Q: The target is an RNA-binding S4 domain-containing protein from Clostridia: MKEVKINTDYITLDQFLKYVGIAETGGKGKQMILDGLVKVNGNIELKRGKKLRSGDIVVVNGHEFIIL

The starting antibody Fv, numbered sequentially along each chain, is: VH: EVQLVQSGAEVKKPGASVKVSCKASGYTFYTFDMHWVRQAPGQGLEWIGGIKLVYLRPVYRRKFQGRVTMTADTSTSTVYMELSSLRSEDTAVYYCARRIGSEGLGVWGQGTLVTVSS VL: DVQVTQSPSSLSASVGDRVTITCRSSQSTKDPDVDDDLSWYLHKPGKAPQLLIYEADKRASGVPDRFSGSGSGTDFTLTISSLQPEDFATYYCMQDDNNRLTFGQGTKVEIK

Folding the sequences together gives this model.
């Protein structure tokens, strides 16, 4: 599980995928989310604007991240 | 098992300060934010402030700005809330609560009664 | 500052009744792709508050499915589909605005 610090109160899921390098652009991150490729806290998340906060767990492409 | 255990009840005079502790166990302490919420007799829940533990960065409700200080000791996994210039209306049960990411305030301490009387 | 107003302030109901509590926030997001930062809590005297609903409509772990949340933007609803004896309590909604939290004034649910 990779720890990812954020400087803000939250980061949106599409911005997060770009931030960690899973998606090249926010638009590609959006496509991955709408395609059901991303889980947040164990559930498939379809909302690209899902707010991720300290303690949330994101799983995508076999990578597991925890937000700090 | 995740637990938040708070310090015991306090009796204070007006003008004094109180420092309430909240010891966390069962998880990686800095991973989640900690918030403080109180309830005065006959009143609703009132948020006091919170602290982002990874940066030790507090945010306070404006009503309490200048009277409240939130700190943490990562070596003991303990969060503190100090409220100064106490008044009788500060009599309340004070709770610490762990924010579970996007899921809100999911784990709460048992509460600490602070009584302010002359 | 965000203002959060609950309605009603109190109600009386019988076991088995459907109970609806509303919450109105002075601040909202209009983007349907962005989460609503509204949660619901149950509080009984002498006990710590308990999280029921987060993100407007998601049930917290271990919360019975008779509790449901709905709404978006500025108007939100907590529904208890069939009130049980253990459900008499005070219910609070809470709005998160950039990690500044605001509770509604509470709704006391009393069993007839």
């Amino acid at each position: 599980m990779k720890e990812v610090k954020i400087n803000t109160d939250y980061i949106t899921l599409d911005q997060f995928l770009k931030y960690v390098g899973i998606a090249e652009t926010g638009g590609k991150g959006k496509q991955m989310i709408l395609d059901g490729l991303v889980k947040v806290n164990g559930n498939i998340e379809l909302k690209r604007g899902k707010k991720l906060r300290s303690g949330d767990i994101v799983v995508v492409n076999g990578h597991e991240f925890i937000i700090l | 098992e995740v637990q938040l255990v708070q310090s015991g009840a306090e009796v204070k005079k007006p003008g004094a300060s109180v420092k309430v502790s909240c010891k966390a166990s069962g998880y990686t302490f800095y991973t989640f934010d900690m918030h403080w919420v109180r309830q005065a007799p006959g009143q609703g829940l009132e948020w006091i402030g919170g602290i982002k533990l990874v940066y030790l960065r507090p945010v306070y409700r404006r009503k309490f700005q200048g009277r409240v200080t939130m700190t943490a000791d990562t070596s003991t996994s303990t969060v503190y809330m100090e409220l100064s210039s106490l008044r009788s209306e500060d009599t309340a049960v004070y709770y610490c609560a762990r924010r579970i990411g996007s899921e809100g305030l999911g784990v709460w301490g048992q509460g600490t009664l602070v009584t302010v009387s002359s | 500052d965000v203002q959060v107003t609950q309605s009603p302030s109190s109600l009386s109901a019988s076991v088995g009744d459907r109970v609806t509590i509303t919450c109105r926030s002075s601040q909202s997001t209009k983007d349907p792709d962005v989460d609503d930062d509204l949660s619901w809590y149950l509080h009984k005297p002498g006990k710590a508050p308990q999280l029921l609903i987060y993100e407007a409509d998601k049930r917290a772990s271990g919360v019975p499915d008779r509790f449901s949340g709905s709404g978006s933007g500025t108007d939100f609803t907590l529904t208890i589909s069939s009130l049980q004896p253990e459900d008499f309590a005070t219910y609070y909604c809470m709005q998160d605005d950039n990690n500044r939290l605001t509770f509604g004034q509470g709704t006391k649910v009393e069993i007839k």

A: All structures and binding changes here are computational predictions, not experimental observations.

Q: What does VH F32W do?

A: VH F32 rests against target G55. The swap is predicted to diminish binding. Tryptophan keeps that contact and VH Y55 gains packing on target N7, so the contacts don't explain the decline.

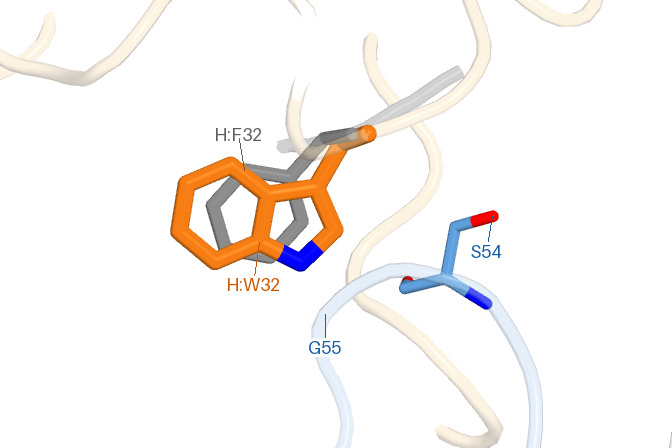
VH F32W near target S54 and G55, with the old side chain gray, the new one orange and target residues blue. In every panel, a dashed line is a polar contact in that particular model; only those that persist from model to model count as bonds in the text.

Q: And VH G101H, in CDR-H3?

A: The glycine makes a backbone-to-backbone hydrogen bond with target S54. Histidine ranks far worse. It lies against target G55 and D56 but loses the bond, probably because a bulky side chain holds the backbones apart.

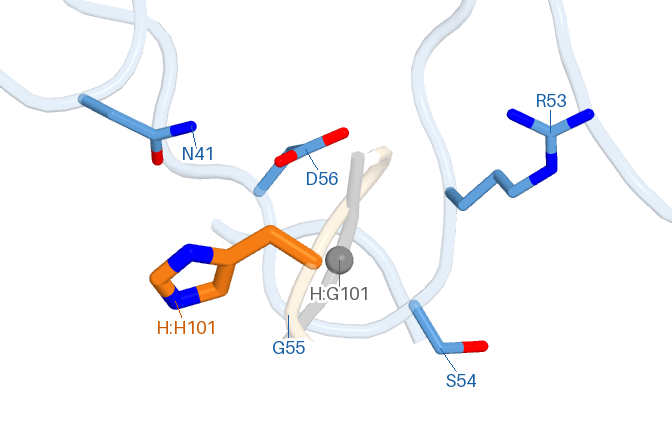
VH G101H beside target S54, G55 and D56.

Q: What about VH V54E?

A: This CDR-H2 valine nestles against target K5 and L68. Glutamate is predicted to destabilize the complex severely. No reliable binding arrangement emerges; a charge likely suits this partly hydrophobic patch poorly, despite the nearby lysine.

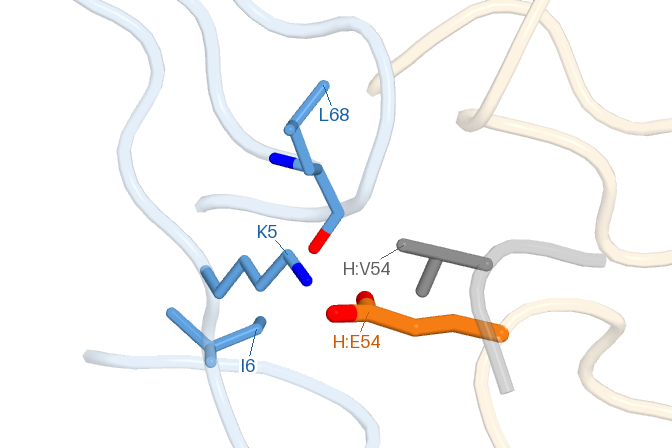
VH V54E with target K5, I6 and L68.

Q: How does VH R57K fare?

A: The arginine only grazes target N7. The swap is predicted to be neutral and is not kept. Lysine finds no lasting contact, and VH T31 loses its packing on target I66, apparently at little cost.

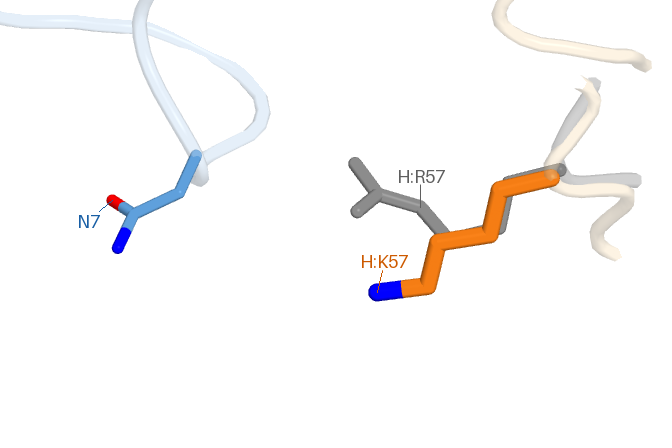
VH R57K near target N7.

Q: What happens with VL D33Y/V34E?

A: In CDR-L1, VL D33 forms a salt bridge with target R48 and a backbone hydrogen bond with target G49, while VL V34 brushes target K47, G49 and K51. The pair ranks about level with the start and is dropped. Tyrosine gives up both bonds and VL D35 loses contacts, but glutamate reaches target Y10 and T12 and pairs with target K51. Gains and losses may cancel.

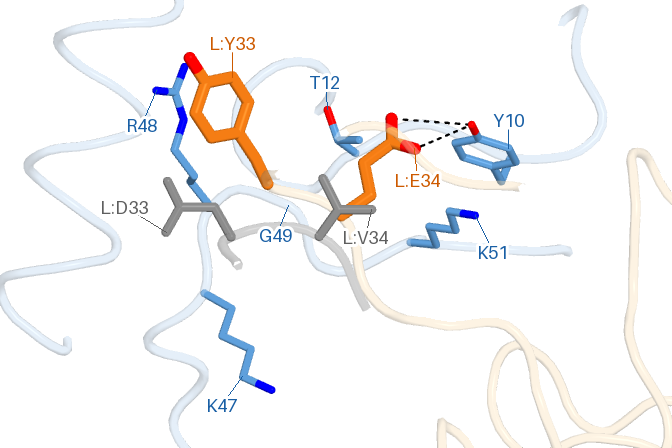
VL D33Y/V34E with target Y10, T12, R48, G49 and K51.

Q: And VH R99K?

A: VH R99 lies against target R53 despite their shared positive charge. Lysine is predicted to be deleterious. The repulsion stays while the packing goes, as does a hydrogen bond from VH S102 to target D56. Arginine's flat guanidinium group may stack in a way lysine cannot.

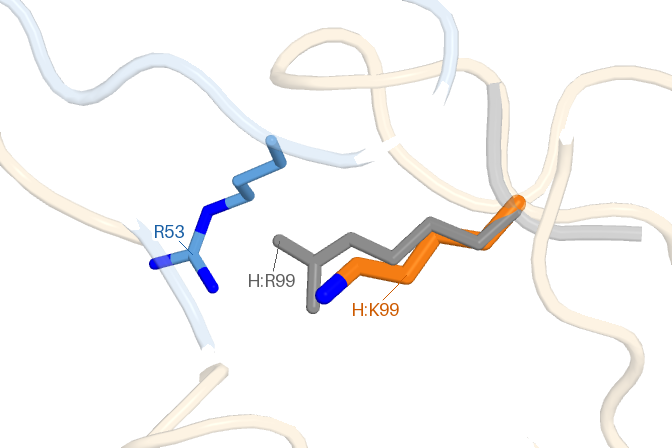
VH R99K beside target R53.

Q: What comes of VH R57Y/VL D33G?

A: VH R57 skims target N7, and VL D33 holds target R48 and G49. This step ranks worse. Neither new residue keeps a consistent contact, and hydrogen bonds vanish between VH Y55 and target N7 and between VL D35 and target K51. Glycine may loosen the loop, though neither swap is tested alone.

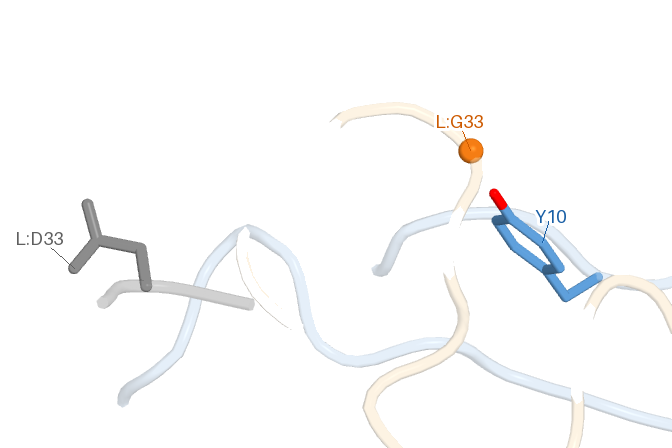
VL D33G near target Y10, with the old binder laid onto the new pose.

Q: What about VH D33Y?

A: This CDR-H1 aspartate lightly touches target S54. Tyrosine is predicted to diminish binding sharply. It hydrogen-bonds to target D9, but VH K52 shifts from target S54 to the backbone of target I6 and T8, and VH F32 leaves target G55. The ring seems to crowd its neighbors.

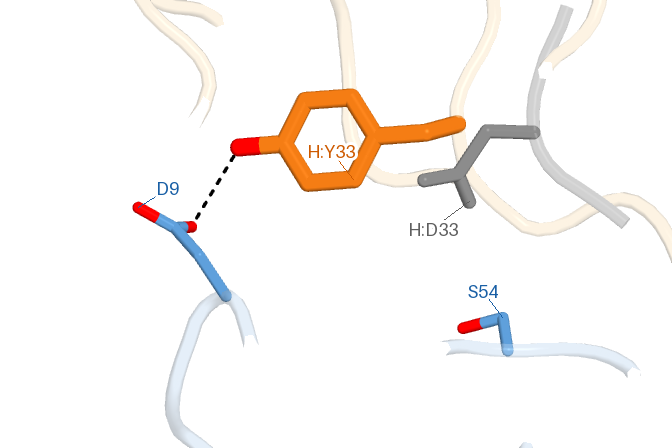
VH D33Y with target D9 and S54.

Q: And VH K52Y?

A: The lysine donates a hydrogen bond to target S54. Tyrosine ranks far worse, leaving the start as the current lead. The binder cannot be placed with confidence, perhaps because a rigid ring does not fit where a slender chain does.

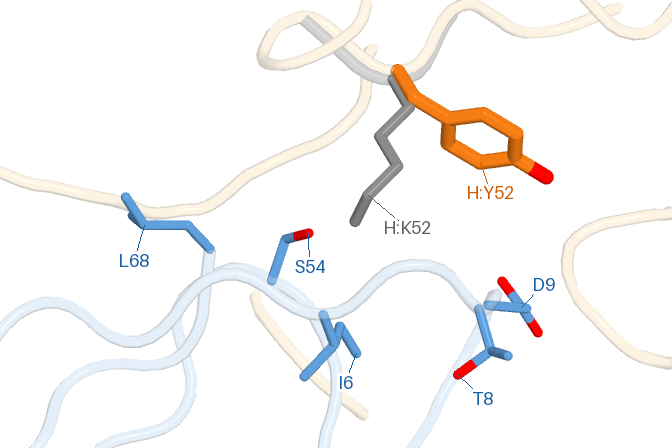
VH K52Y laid onto the earlier pose, near target I6, S54 and L68.

Q: What does VL N99G do?

A: This CDR-L3 asparagine touches target D9 and bonds to it through its own backbone. Glycine is predicted to stabilize the complex and joins the current lead. The backbone bond survives, suggesting that the side chain is dispensable and glycine lets the loop sit more easily.

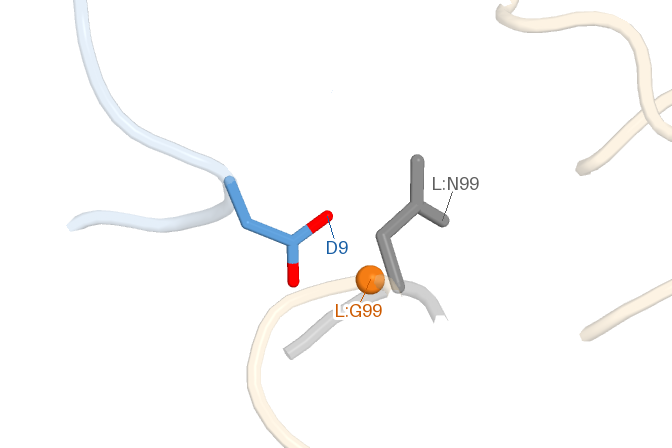
VL N99G beside target D9.

Q: On that background, how does VH F32Y fare?

A: Phenylalanine still rests on target G55. The ranking hardly moves, so it stays. Tyrosine makes the same contact; given the tryptophan result, a single ring may fit best.

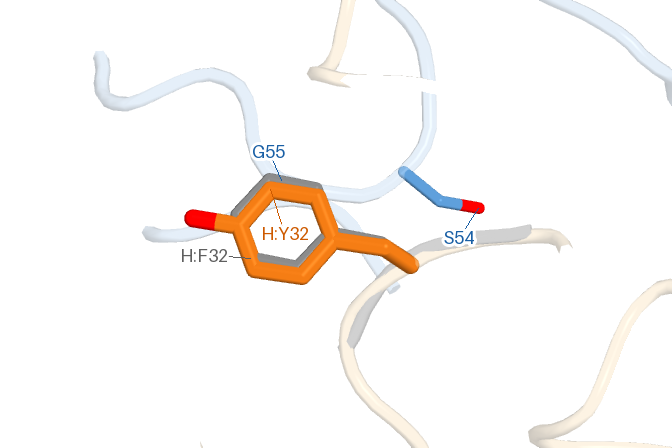
VH F32Y near target S54 and G55.

Q: What about VH K52Y in the current lead?

A: Here the lysine bonds to target S54 and the backbone of target L68. The swap is again predicted to be strongly deleterious. The pose is once more uncertain, consistent with a need for lysine's reach and amino group.

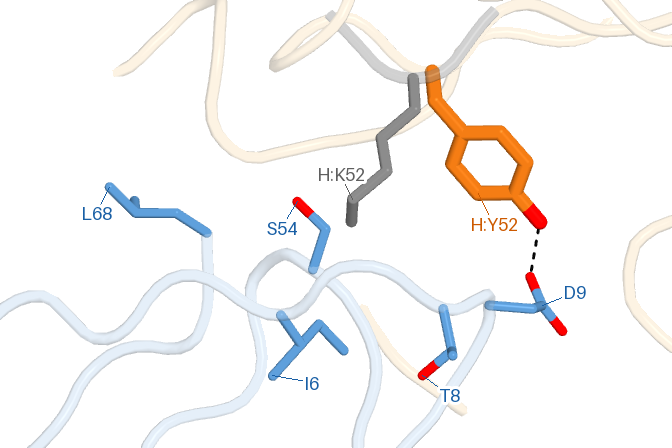
VH K52Y with target I6, S54 and L68.

Q: And VH Y30F/K52H?

A: VH Y30 hydrogen-bonds to target E3 and leans on target L68, while VH K52 has the two bonds just described. Together the swaps are predicted to destabilize the complex greatly. No dependable structure results. Losing lysine is a plausible cause, but the missing tyrosine hydroxyl could also matter.

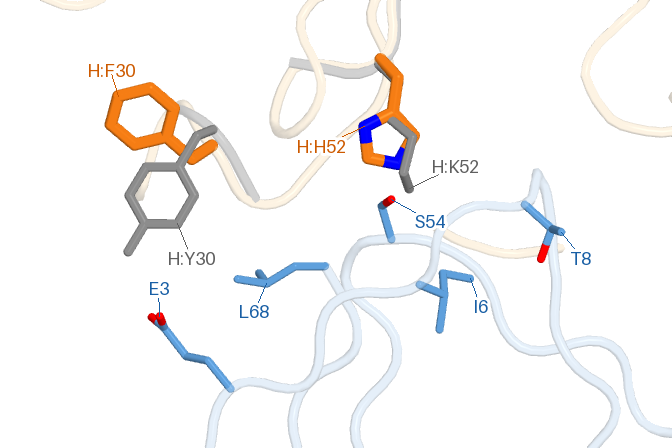
VH Y30F/K52H laid onto the earlier pose, near target E3, S54 and L68.

Q: What happens with VH D33N?

A: In the current lead, the aspartate hydrogen-bonds to target S54 and sits near the negative charge of target D9. Asparagine is predicted to boost binding and is carried forward. It keeps the bond, although VH Y55 slips off target I6. It probably relieves repulsion without adding tyrosine's bulk.

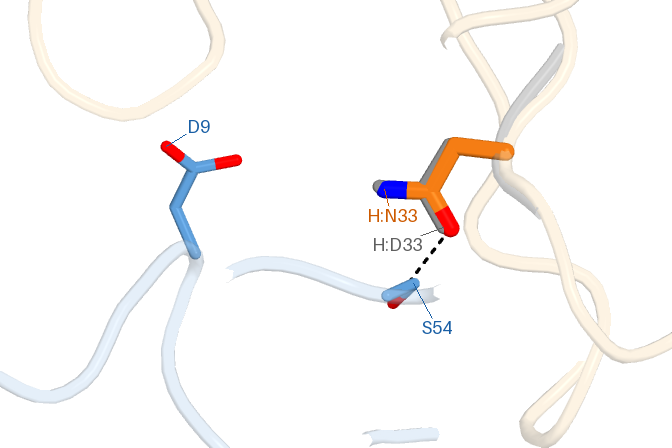
VH D33N with target D9 and S54.

Q: How about VH I100N/VL D35N?

A: VH I100 has no persistent target contact. VL D35 pairs with target K47, touches target K50 and bonds to the backbone of target K51. The step is predicted to be beneficial, and both swaps enter the current lead. VL N35 loses the salt bridge but keeps the backbone bond and settles against target K51. VH N100 grazes target D56, and VH E103 gains a hydrogen bond to target N41. The loops may fit better, but neither swap can take sole credit.

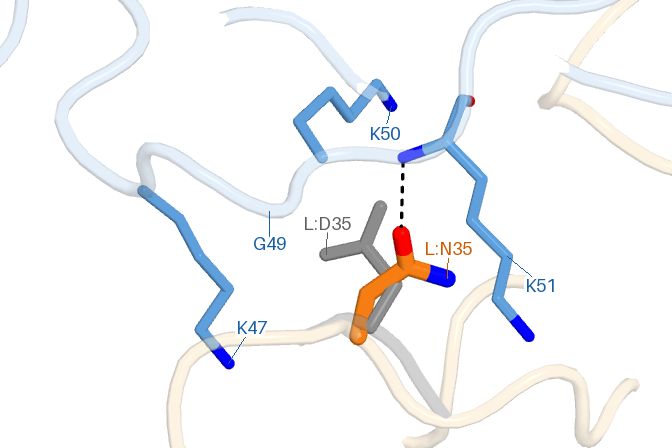
VL D35N among target K47, G49, K50 and K51.

Q: And VL D33P/N35V?

A: VL D33 bonds to target R48 and G49, and VL N35 to target K51. The pair is predicted to be neutral and is not adopted. Proline lies against target R48 and G49 and valine against target K47, while VL D31 loses its salt bridge to target R48. Packing may offset the lost polar contacts.

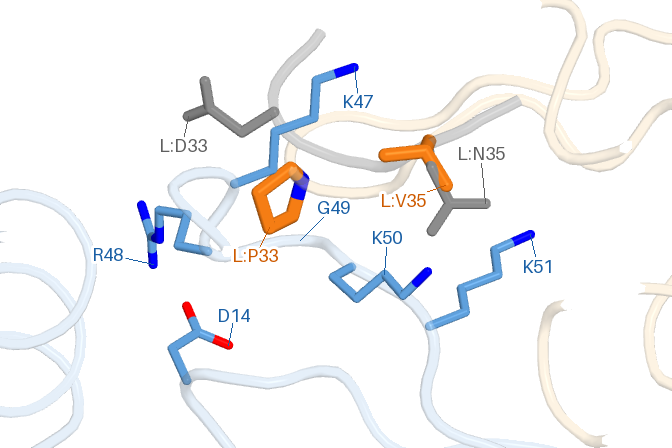
VL D33P/N35V near target K47, R48, G49 and K51.

Q: Which design ranks best overall?

A: The one with VH D33N/I100N and VL D35N/N99G, which ranks far better than the start and has a confidently predicted interface: VH: EVQLVQSGAEVKKPGASVKVSCKASGYTFYTFNMHWVRQAPGQGLEWIGGIKLVYLRPVYRRKFQGRVTMTADTSTSTVYMELSSLRSEDTAVYYCARRNGSEGLGVWGQGTLVTVSS VL: DVQVTQSPSSLSASVGDRVTITCRSSQSTKDPDVNDDLSWYLHKPGKAPQLLIYEADKRASGVPDRFSGSGSGTDFTLTISSLQPEDFATYYCMQDDNGRLTFGQGTKVEIK

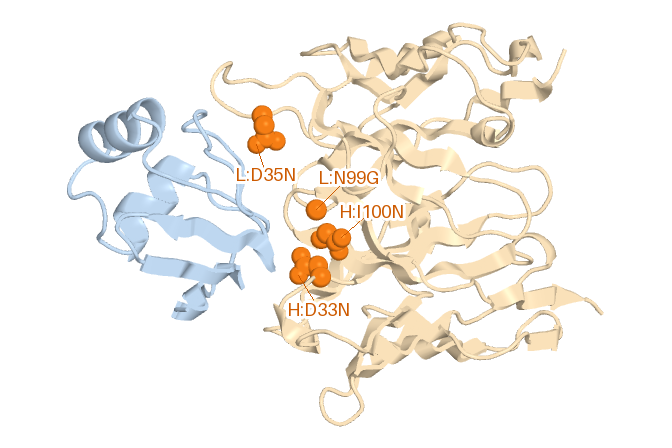
The whole final complex, with the target pale blue, the binder pale orange and side chains that differ from the start as orange spheres.

Q: What does this target want from a binder?

A: The predictions favor a close fit around target S54 and G55: backbone bonds from VH T31 and G101, a single aromatic ring at VH 32, a small neutral hydrogen-bonding residue at VH 33 and lysine at VH 52. They also favor hydrophobic VH V54 alongside VH Y30 on target L68, arginine at VH 99 and glycine at VL 99.

The target's basic R48, K50, K51 and R53 are met by acidic VL D31, D33, D37, E55 and D96, although VL 33 to 35 tolerate some paired swaps that supply other contacts. The predictions argue against bulky rings at VH 33, 52 and 101, a negative charge at VH 54, and giving up contacts in CDR-L1 without replacing them.